User: The target is a tyrosine specific protein phosphatases domain-containing protein from Kwoniella.

Target sequence: MAPISPKKLKRVYEILAEREYARIHAGQASHTSPEHAFYSVRNSLKHRTDNRYSNILAYDRTAVSVEGKYLNANVVTDGKGGTWIAAQAPPPRAFDTFFRALYSGSAIGKRSDDVLLVQLTGWEERGMLKANPYISAGVGRTGTFIALSSLRRPGQVTRSSPLGPLPPELDQDVVAQTVDTIRECRGMLVQTIEQLELIYEMYV

Starting nanobody, numbered sequentially: QVQLVESGGGLVQPGGRLRLSCAASGFTSKITYVQWYRQSPGTERELVAAILLSKGKTDYGDSVKGRFTISRDNAKTTVYLEMNSLKPEDTATYYCSALFDLQFYWGRGTQVTVSS

Predicted complex (target, then binder):
């Protein structure tokens, strides 16, 4: 399989980034619109001290809470049966509550073996959850892992978006479709062009 | 190297106007989302205005809507915040923030003081 050309990679990255900026803009807008309602981050903004990064906000629509407490975490789905939880590393004061709820499955509706908490460190030794220990922000490396996991499963990613479909030139680009789809559930998934390139390289 | 530099702050009387500038350098693409934030002592940083540079779509905080205007130059390397009908409540440090290549960049801020 030939690797993606640098020119195509850059074009795909910019198309996806423009759509991501539109989601961020809509979610932080002060006026009512269908896009604002779909991408709102009000709960995340109310709990700014619980966010490790002030600019990494959790969409209200897909937010995860544990025993009624805020977490910077989202349920991510790919529209073909895959389900993950993407989360920042929890702050120390939330460790016990966060892990108890995820360990029991009570904070999220478990659907299948595909529910995987991504971005947990320090708990692998205790056998509670499957996690990549190097994922820190819950968006970049976490998004890369989720995209690859989705791509390994059969089926076509189909999901309507308030932004509409990707440009027709990407109709057959399953990598672009997957990244754009999971970004509907948590912002900034797959942060860098290098991470996007890795997905293309690993998918083949 | 990517840098953002704010300018245009100062002291102005109530009802006055100021124009803030956010000069960007080191950016290689016009696919950028730019925001103005402000922060007064003892408060949290507040979103004032935002512009999606690729489409020119703008938005504003409720407290400044109708009085402030965010805009860009033709080259899309400078973003402006025109502030009219200024009130003492607008006194704050104003920060420019840009999202480029899905990374956030911040300027150092410029002080705006509205006082008689």
């Amino acid at each position: 399989m030939a690797p993606i050309s640098p020119k195509k990679l850059k074009r795909v990255y910019e198309i996806l980034a423009e759509r991501e900026y539109a989601r961020i803009h809509a979610g932080q807008a002060s006026h009512t619109s269908p896009e604002h309602a779909f991408y709102s981050v009000r709960n995340s903004l109310k709990h700014r001290t619980d966010n490790r990064y002030s600019n990494i906000l959790a969409y209200d629509r897909t937010a995860v809470s544990v025993e009624g407490k805020y977490l910077n975490a989202n349920v991510v789905t790919d529209g073909k049966g895959g389900t993950w939880i993407a989360a920042q590393a929890p702050p120390p004061r939330a460790f016990d509550t966060f892990f108890r709820a995820l360990y029991s499955g009570s904070a999220i509706g478990k659907r299948s073996d595909d529910v995987l908490l991504v971005q947990l460190t320090g708990w692998e030794e205790r056998g509670m959850l499957k996690a990549n220990p190097y994922i820190s922000a819950g968006v970049g490396r976490t998004g890369t892992f989720i995209a690859l996991s989705s791509l390994r499963r059969p089926g076509q990613v189909t999901r309507s978006s308030p932004l509409g479909p990707l440009p027709p030139e990407l109709d057959q680009d399953v990598v672009a479709q997957t990244v754009d789809t999971i970004r509907e559930c948590r912002g900034m998934l797959v942060q860098t062009i290098e991470q996007l390139e890795l997905i293309y390289e690993m998918y083949v | 190297q990517v840098q953002l530099v704010e300018s245009g702050g100062g002291l102005v009387q109530p009802g006055g106007r100021l124009r803030l500038s956010c000069a960007a350098s080191g950016f290689t693409s016009k696919i950028t989302y730019v925001q103005w934030y402000r922060q007064s002592p003892g408060t949290e940083r507040e979103l004032v205005a935002a512009i999606l540079l690729s489409k020119g779509k703008t938005d504003y905080g409720d407290s400044v809507k109708g009085r402030f205007t965010i805009s860009r130059d033709n080259a899309k390397t400078t973003v402006y915040l025109e502030m009219n009908s200024l009130k003492p409540e607008d006194t704050a440090t104003y920060y420019c923030s840009a999202l480029f290549d899905l990374q956030f960049y911040w300027g150092r801020g410029t002080q705006v003081t509205v006082s008689s």

Model: All structures and binding outcomes here are computer predictions, not measurements.

User: The first step is L102T in the nanobody's CDR3. The starting design has no reliable pose, so L102 has no known contacts. What is the expected binding outcome?

Model: Probably diminished binding. The pose stays uncertain, so contacts cannot explain the loss.

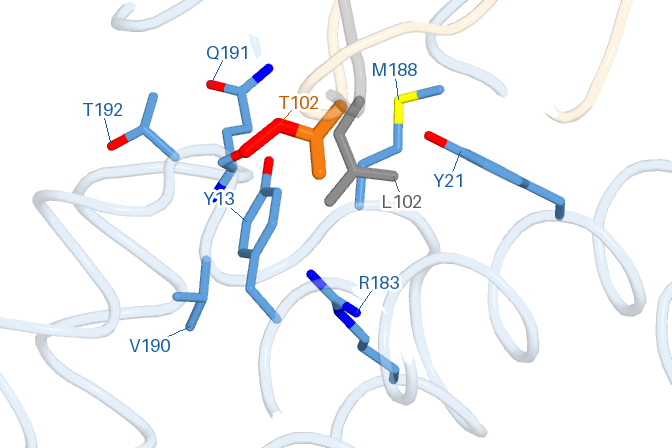
L102T near target Y21, M188 and Q191, with the old side chain gray, the new one orange and target residues blue. Dashes in these pictures mark polar contacts in a single prediction; a bond that most other predictions lack is treated as absent in the text.

User: Does L102W, at the same unplaced leucine, hold the target more tightly?

Model: Seemingly not; its predicted grip loosens, again without a dependable pose. The starting design remains the parent, the best so far.

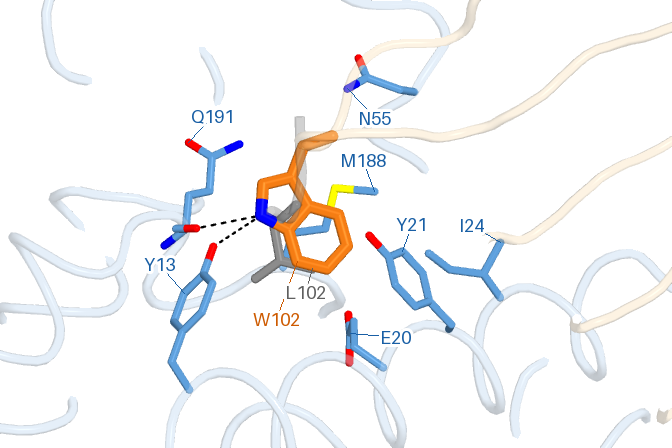
L102W near target Y21, M188 and Q191.

User: I31L changes a CDR1 residue whose contacts are also unknown. Is predicted binding up, down or flat?

Model: Flat. L31 makes no consistent contact with the target, which may be why the swap matters little. I31 stays.

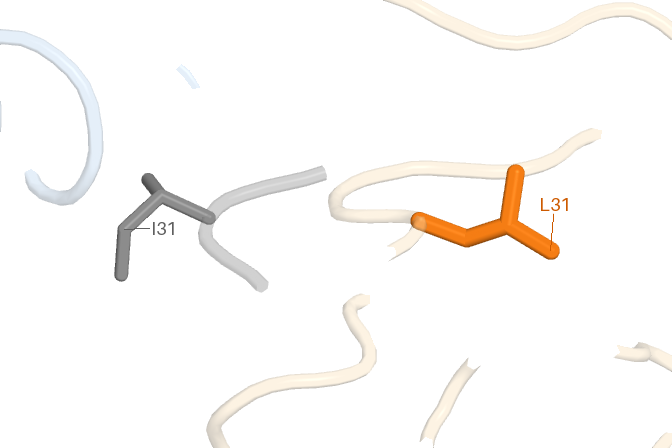
I31L, with the old binder laid onto the new pose and no target residue close enough to draw.

User: What is expected of D101Q in CDR3, where the aspartate has no assignable partners?

Model: Probably improved binding, and this becomes the parent. Q101 packs against target Y13, and its backbone hydrogen-bonds to target Y13 and Y21. Those bonds do not require glutamine, so it is unclear why this side chain helps the pose settle.

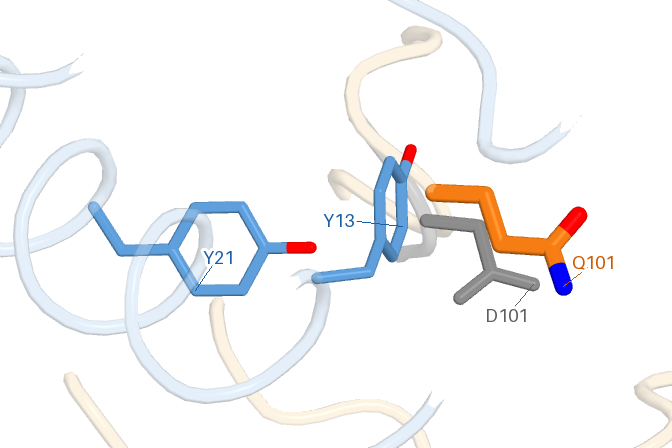
D101Q beside target Y13 and Y21.

User: T32 in CDR1 hydrogen-bonds to target E18 and rests against E18 and Y21. Does T32G hold on more tightly?

Model: Seemingly yes, in the prediction, and it is carried forward. G32 only grazes target Y21. Losing the side chain may let the loop sit more comfortably against this helix, outweighing the lost bond.

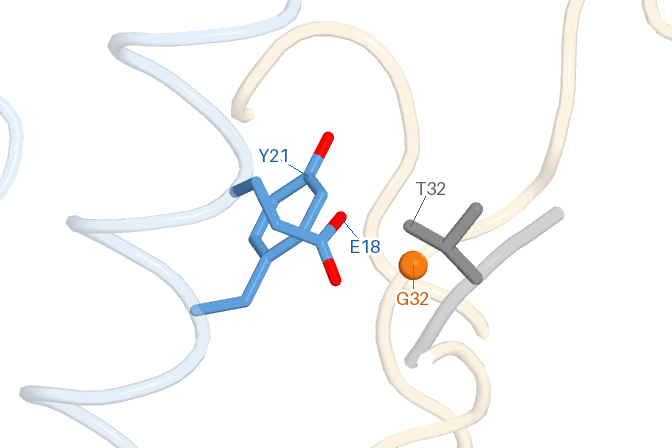
T32G beside target E18 and Y21.

User: F100 in CDR3 just brushes target Y21. Up, down or flat for F100H?

Model: Flat, as modelled. Histidine is equally distant from target Y21, so the more polar ring probably has little to act on. F100 stays.

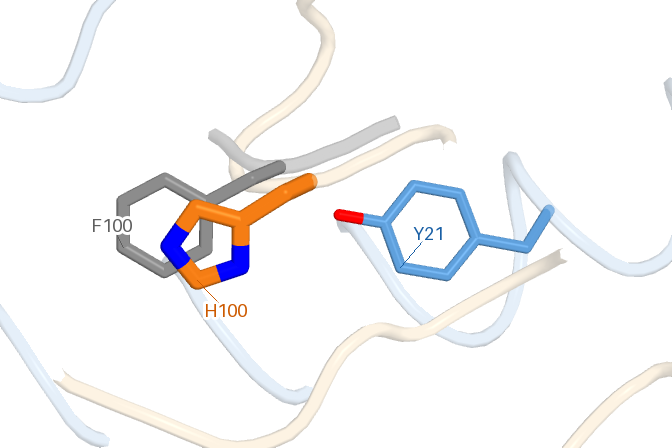
F100H beside target Y21.

User: F104 in CDR3 lies against target N55, Y134 and M188. What is the expected outcome of F104W?

Model: Probably improved binding, giving a new parent. W104 packs on target N55 and hydrogen-bonds to its backbone, though the packing with Y134 and M188 goes. Tryptophan has a ring NH that phenylalanine lacks, which may suit this polar loop.

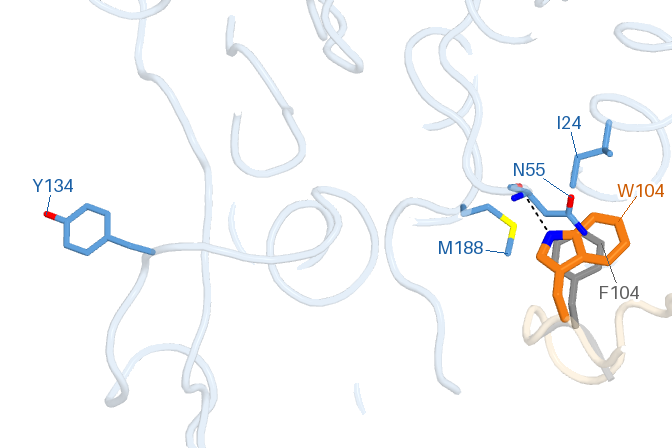
F104W among target N55, Y134 and M188.

User: L102 now packs against target A17, E20, Y21, M188 and Q191, and its backbone bonds to Q191. Does L102F grip more tightly?

Model: Seemingly not; its predicted grip loosens greatly. F102 reaches target Y13 and R183 as well, but the bond to Q191 disappears, and binder Q101 loses both its bond and its packing with Y13. The ring probably displaces the loop. With threonine and tryptophan also faring worse, leucine's size and shape seem to fit, and it stays.

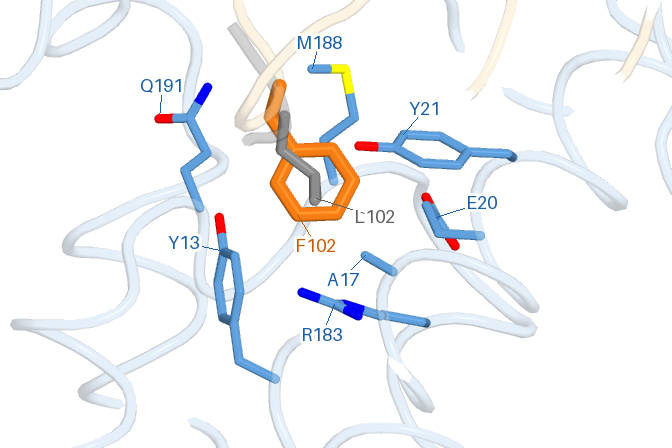
L102F among target Y13, Y21, R183, M188 and Q191.

User: G32 has only slight contact with target Y21. Up, down or flat for G32R?

Model: Down, by prediction, so glycine stays. R32 forms a salt bridge with target E18 and packs on E18 and Y21. However, binder Y33 loses target I24, and binder K65 loses its hydrogen bond to target S30. Making room for arginine may shift the nanobody at a cost the charge pair cannot repay.

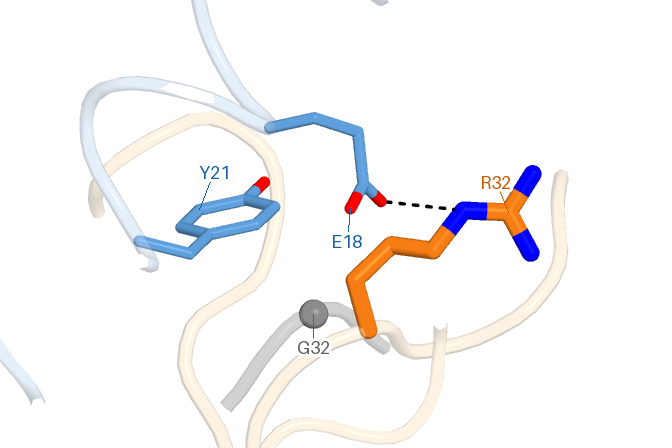
G32R beside target E18 and Y21.

User: L52 in CDR2 sits against target Y21 and A22. What is expected of L52Y?

Model: Probably diminished binding, so it is not kept. Y52 hydrogen-bonds to the side chain and backbone of target E18 and packs on E18, Y21, A22 and H25. Yet binder Y33 loses target Y21, and binder Y60 loses its backbone bond to target S30. The larger ring likely disturbs the fit around it.

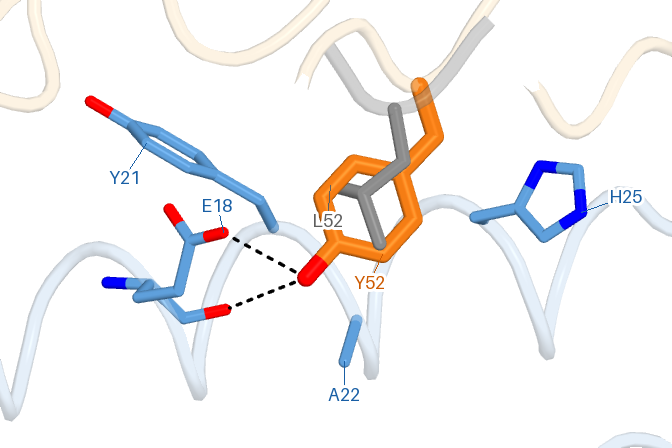
L52Y along target E18, Y21, A22 and H25.

User: Does L52D, replacing that same leucine on target Y21 and A22, hold on more tightly?

Model: Seemingly not; the modelled grip is far looser, and leucine stays. D52 hardly reaches target Y21, A22 or H25. Binder S54 loses its bond to target E18, while binder Q101 and L102 lose their backbone bond and packing, respectively, with target Y21. A short, charged side chain probably suits this nonpolar patch poorly, especially near the acidic E18.

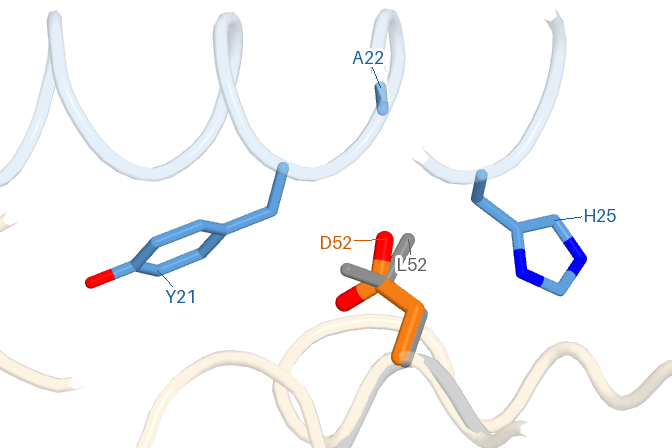
L52D near target Y21, A22 and H25.

User: Y33 in CDR1 packs on target Y21, I24 and H25 and hydrogen-bonds to H25. Up, down or flat for Y33V?

Model: Up, in the prediction, and it becomes the parent. V33 touches only target Y21, and binder K65 loses its bond to target S30. But the backbone of binder K57 now bonds to target H25, and binder L99 packs on target I24. The smaller residue seems to let others close in on the helix.

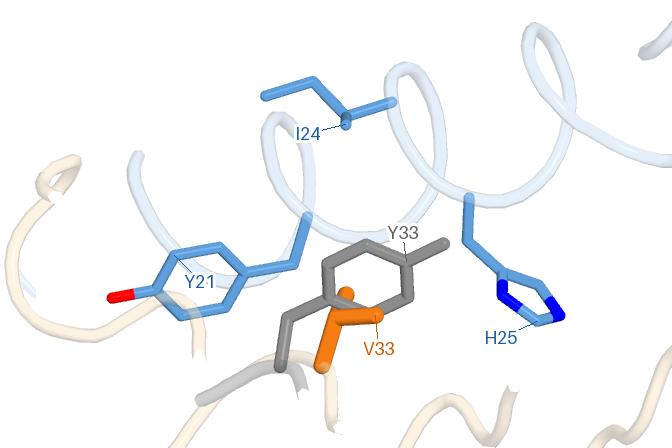
Y33V beside target Y21, I24 and H25.

User: G32 still only skims target Y21. What is the expected outcome of G32K?

Model: Probably much diminished binding, so it is dropped. No reliable pose remains to inspect, but threonine, arginine and lysine all trailing glycine suggests little room for a side chain.

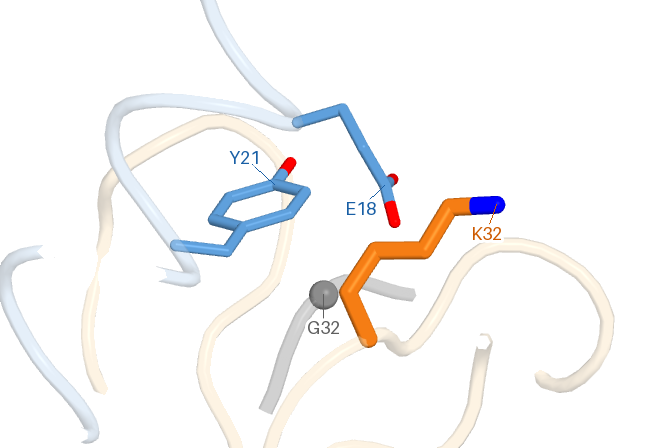
G32K near target E18 and Y21.

User: Q101 packs on target Y13 and bonds to target Y21 through its own backbone. Does Q101R hold on more tightly?

Model: Seemingly not; its predicted grip stays similar. R101 keeps both contacts and adds a backbone bond to target Y13. The charge has no evident partner, and Q101 stays.

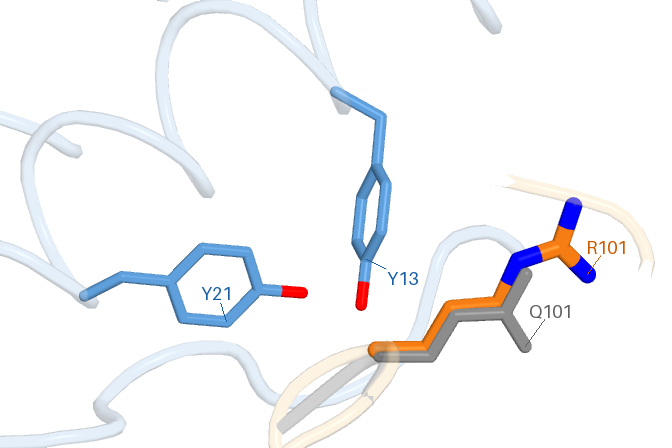
Q101R beside target Y13 and Y21.

User: In the V33 parent, L52 packs against target Y21, A22 and H25. Up, down or flat for L52Y here?

Model: Far down, as computed, and the pose becomes uncertain. Shrinking binder position 33 apparently does not make room for tyrosine at 52, so leucine stays.

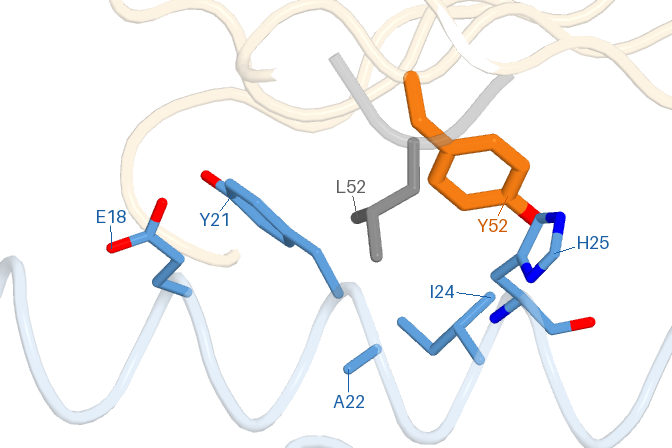
L52Y near target Y21, A22, I24 and H25.

User: Q101D restores the original aspartate where glutamine contacts target Y13 and Y21. What is expected?

Model: Probably unchanged binding, and Q101 stays. D101 keeps the backbone bond to target Y21 and hydrogen-bonds to Y13 instead of packing on it. Glutamine's early advantage seems to depend on context: in this parent, neutral, positive and negative side chains serve about equally.

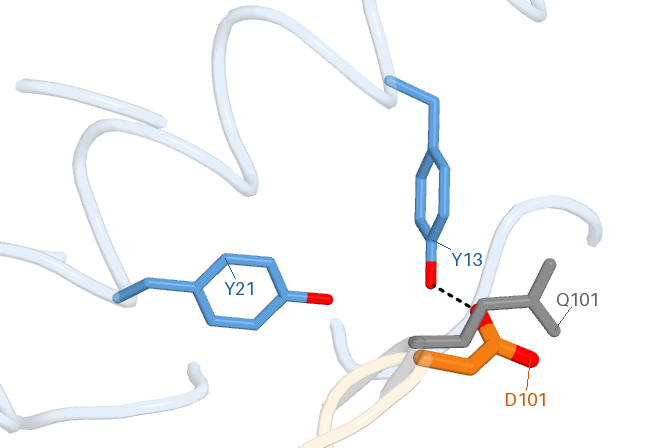
Q101D beside target Y13 and Y21.

User: K30 in CDR1 makes only glancing contact with target Y21. Does K30S grip more tightly?

Model: Seemingly not; the modelled grip stays similar, and K30 is retained. The serine also just brushes target Y21, while binder L102 picks up target A17. Position 30 appears peripheral.

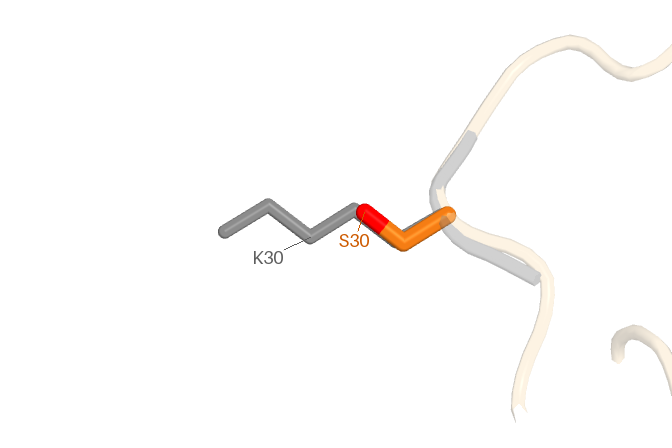
K30S, with no target residue close enough to draw.

User: Binder S29 in CDR1 scarcely meets target E14. Up, down or flat for S29T?

Model: Flat, by prediction, so S29 stays. T29 grazes target K10 and E14, probably too lightly for an extra methyl group to matter.

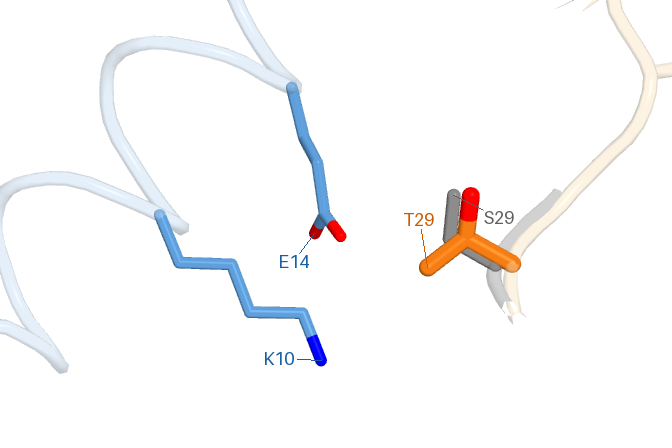
S29T near target K10 and E14.

User: Which design is best overall?

Model: T32G+Y33V+D101Q+F104W, which has a confidently modelled interface and far better predicted binding than the start.

Its sequence: QVQLVESGGGLVQPGGRLRLSCAASGFTSKIGVVQWYRQSPGTERELVAAILLSKGKTDYGDSVKGRFTISRDNAKTTVYLEMNSLKPEDTATYYCSALFQLQWYWGRGTQVTVSS

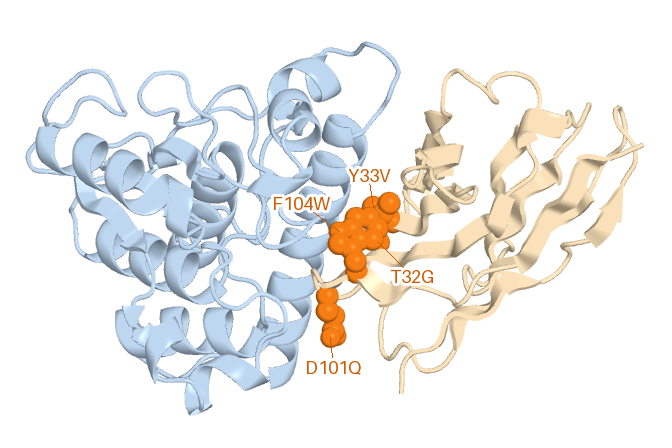
The whole final complex, with the target pale blue, the binder pale orange and the changed side chains as orange spheres.

User: What does this target want from a binder?

Model: The predictions favor a close fit around the target helix bearing Y21, which binder V33, L52, L99 and L102 all pack against. Leucine is preferred at 52, over target A22 and H25, and at 102, beside target E20, M188 and Q191. CDR1 does best with little bulk: glycine at 32 and valine at 33.

Position 101 bonds to target Y21 through its backbone and, in the final setting, accepts glutamine, arginine or aspartate. Tryptophan is favored at 104, where it ends up packing on target N55 and bonding through its own backbone to Y134. Binder positions 29, 30, 31 and 100 are indifferent to the single swaps tried.

Other contacts come from positions never varied. Binder S54 hydrogen-bonds to target E18, Q35 to target Q28, the K57 backbone to target H25, D59 to target S30 and H31, and the Y60 backbone to target S30. Binder Q103 packs on target P133 and Y134.

The predictions argue against aromatic rings at binder positions 52 and 102, aspartate at 52, threonine at 102, and long basic side chains at 32. Extra contacts at one position, even a salt bridge, tend not to pay when they cost contacts elsewhere.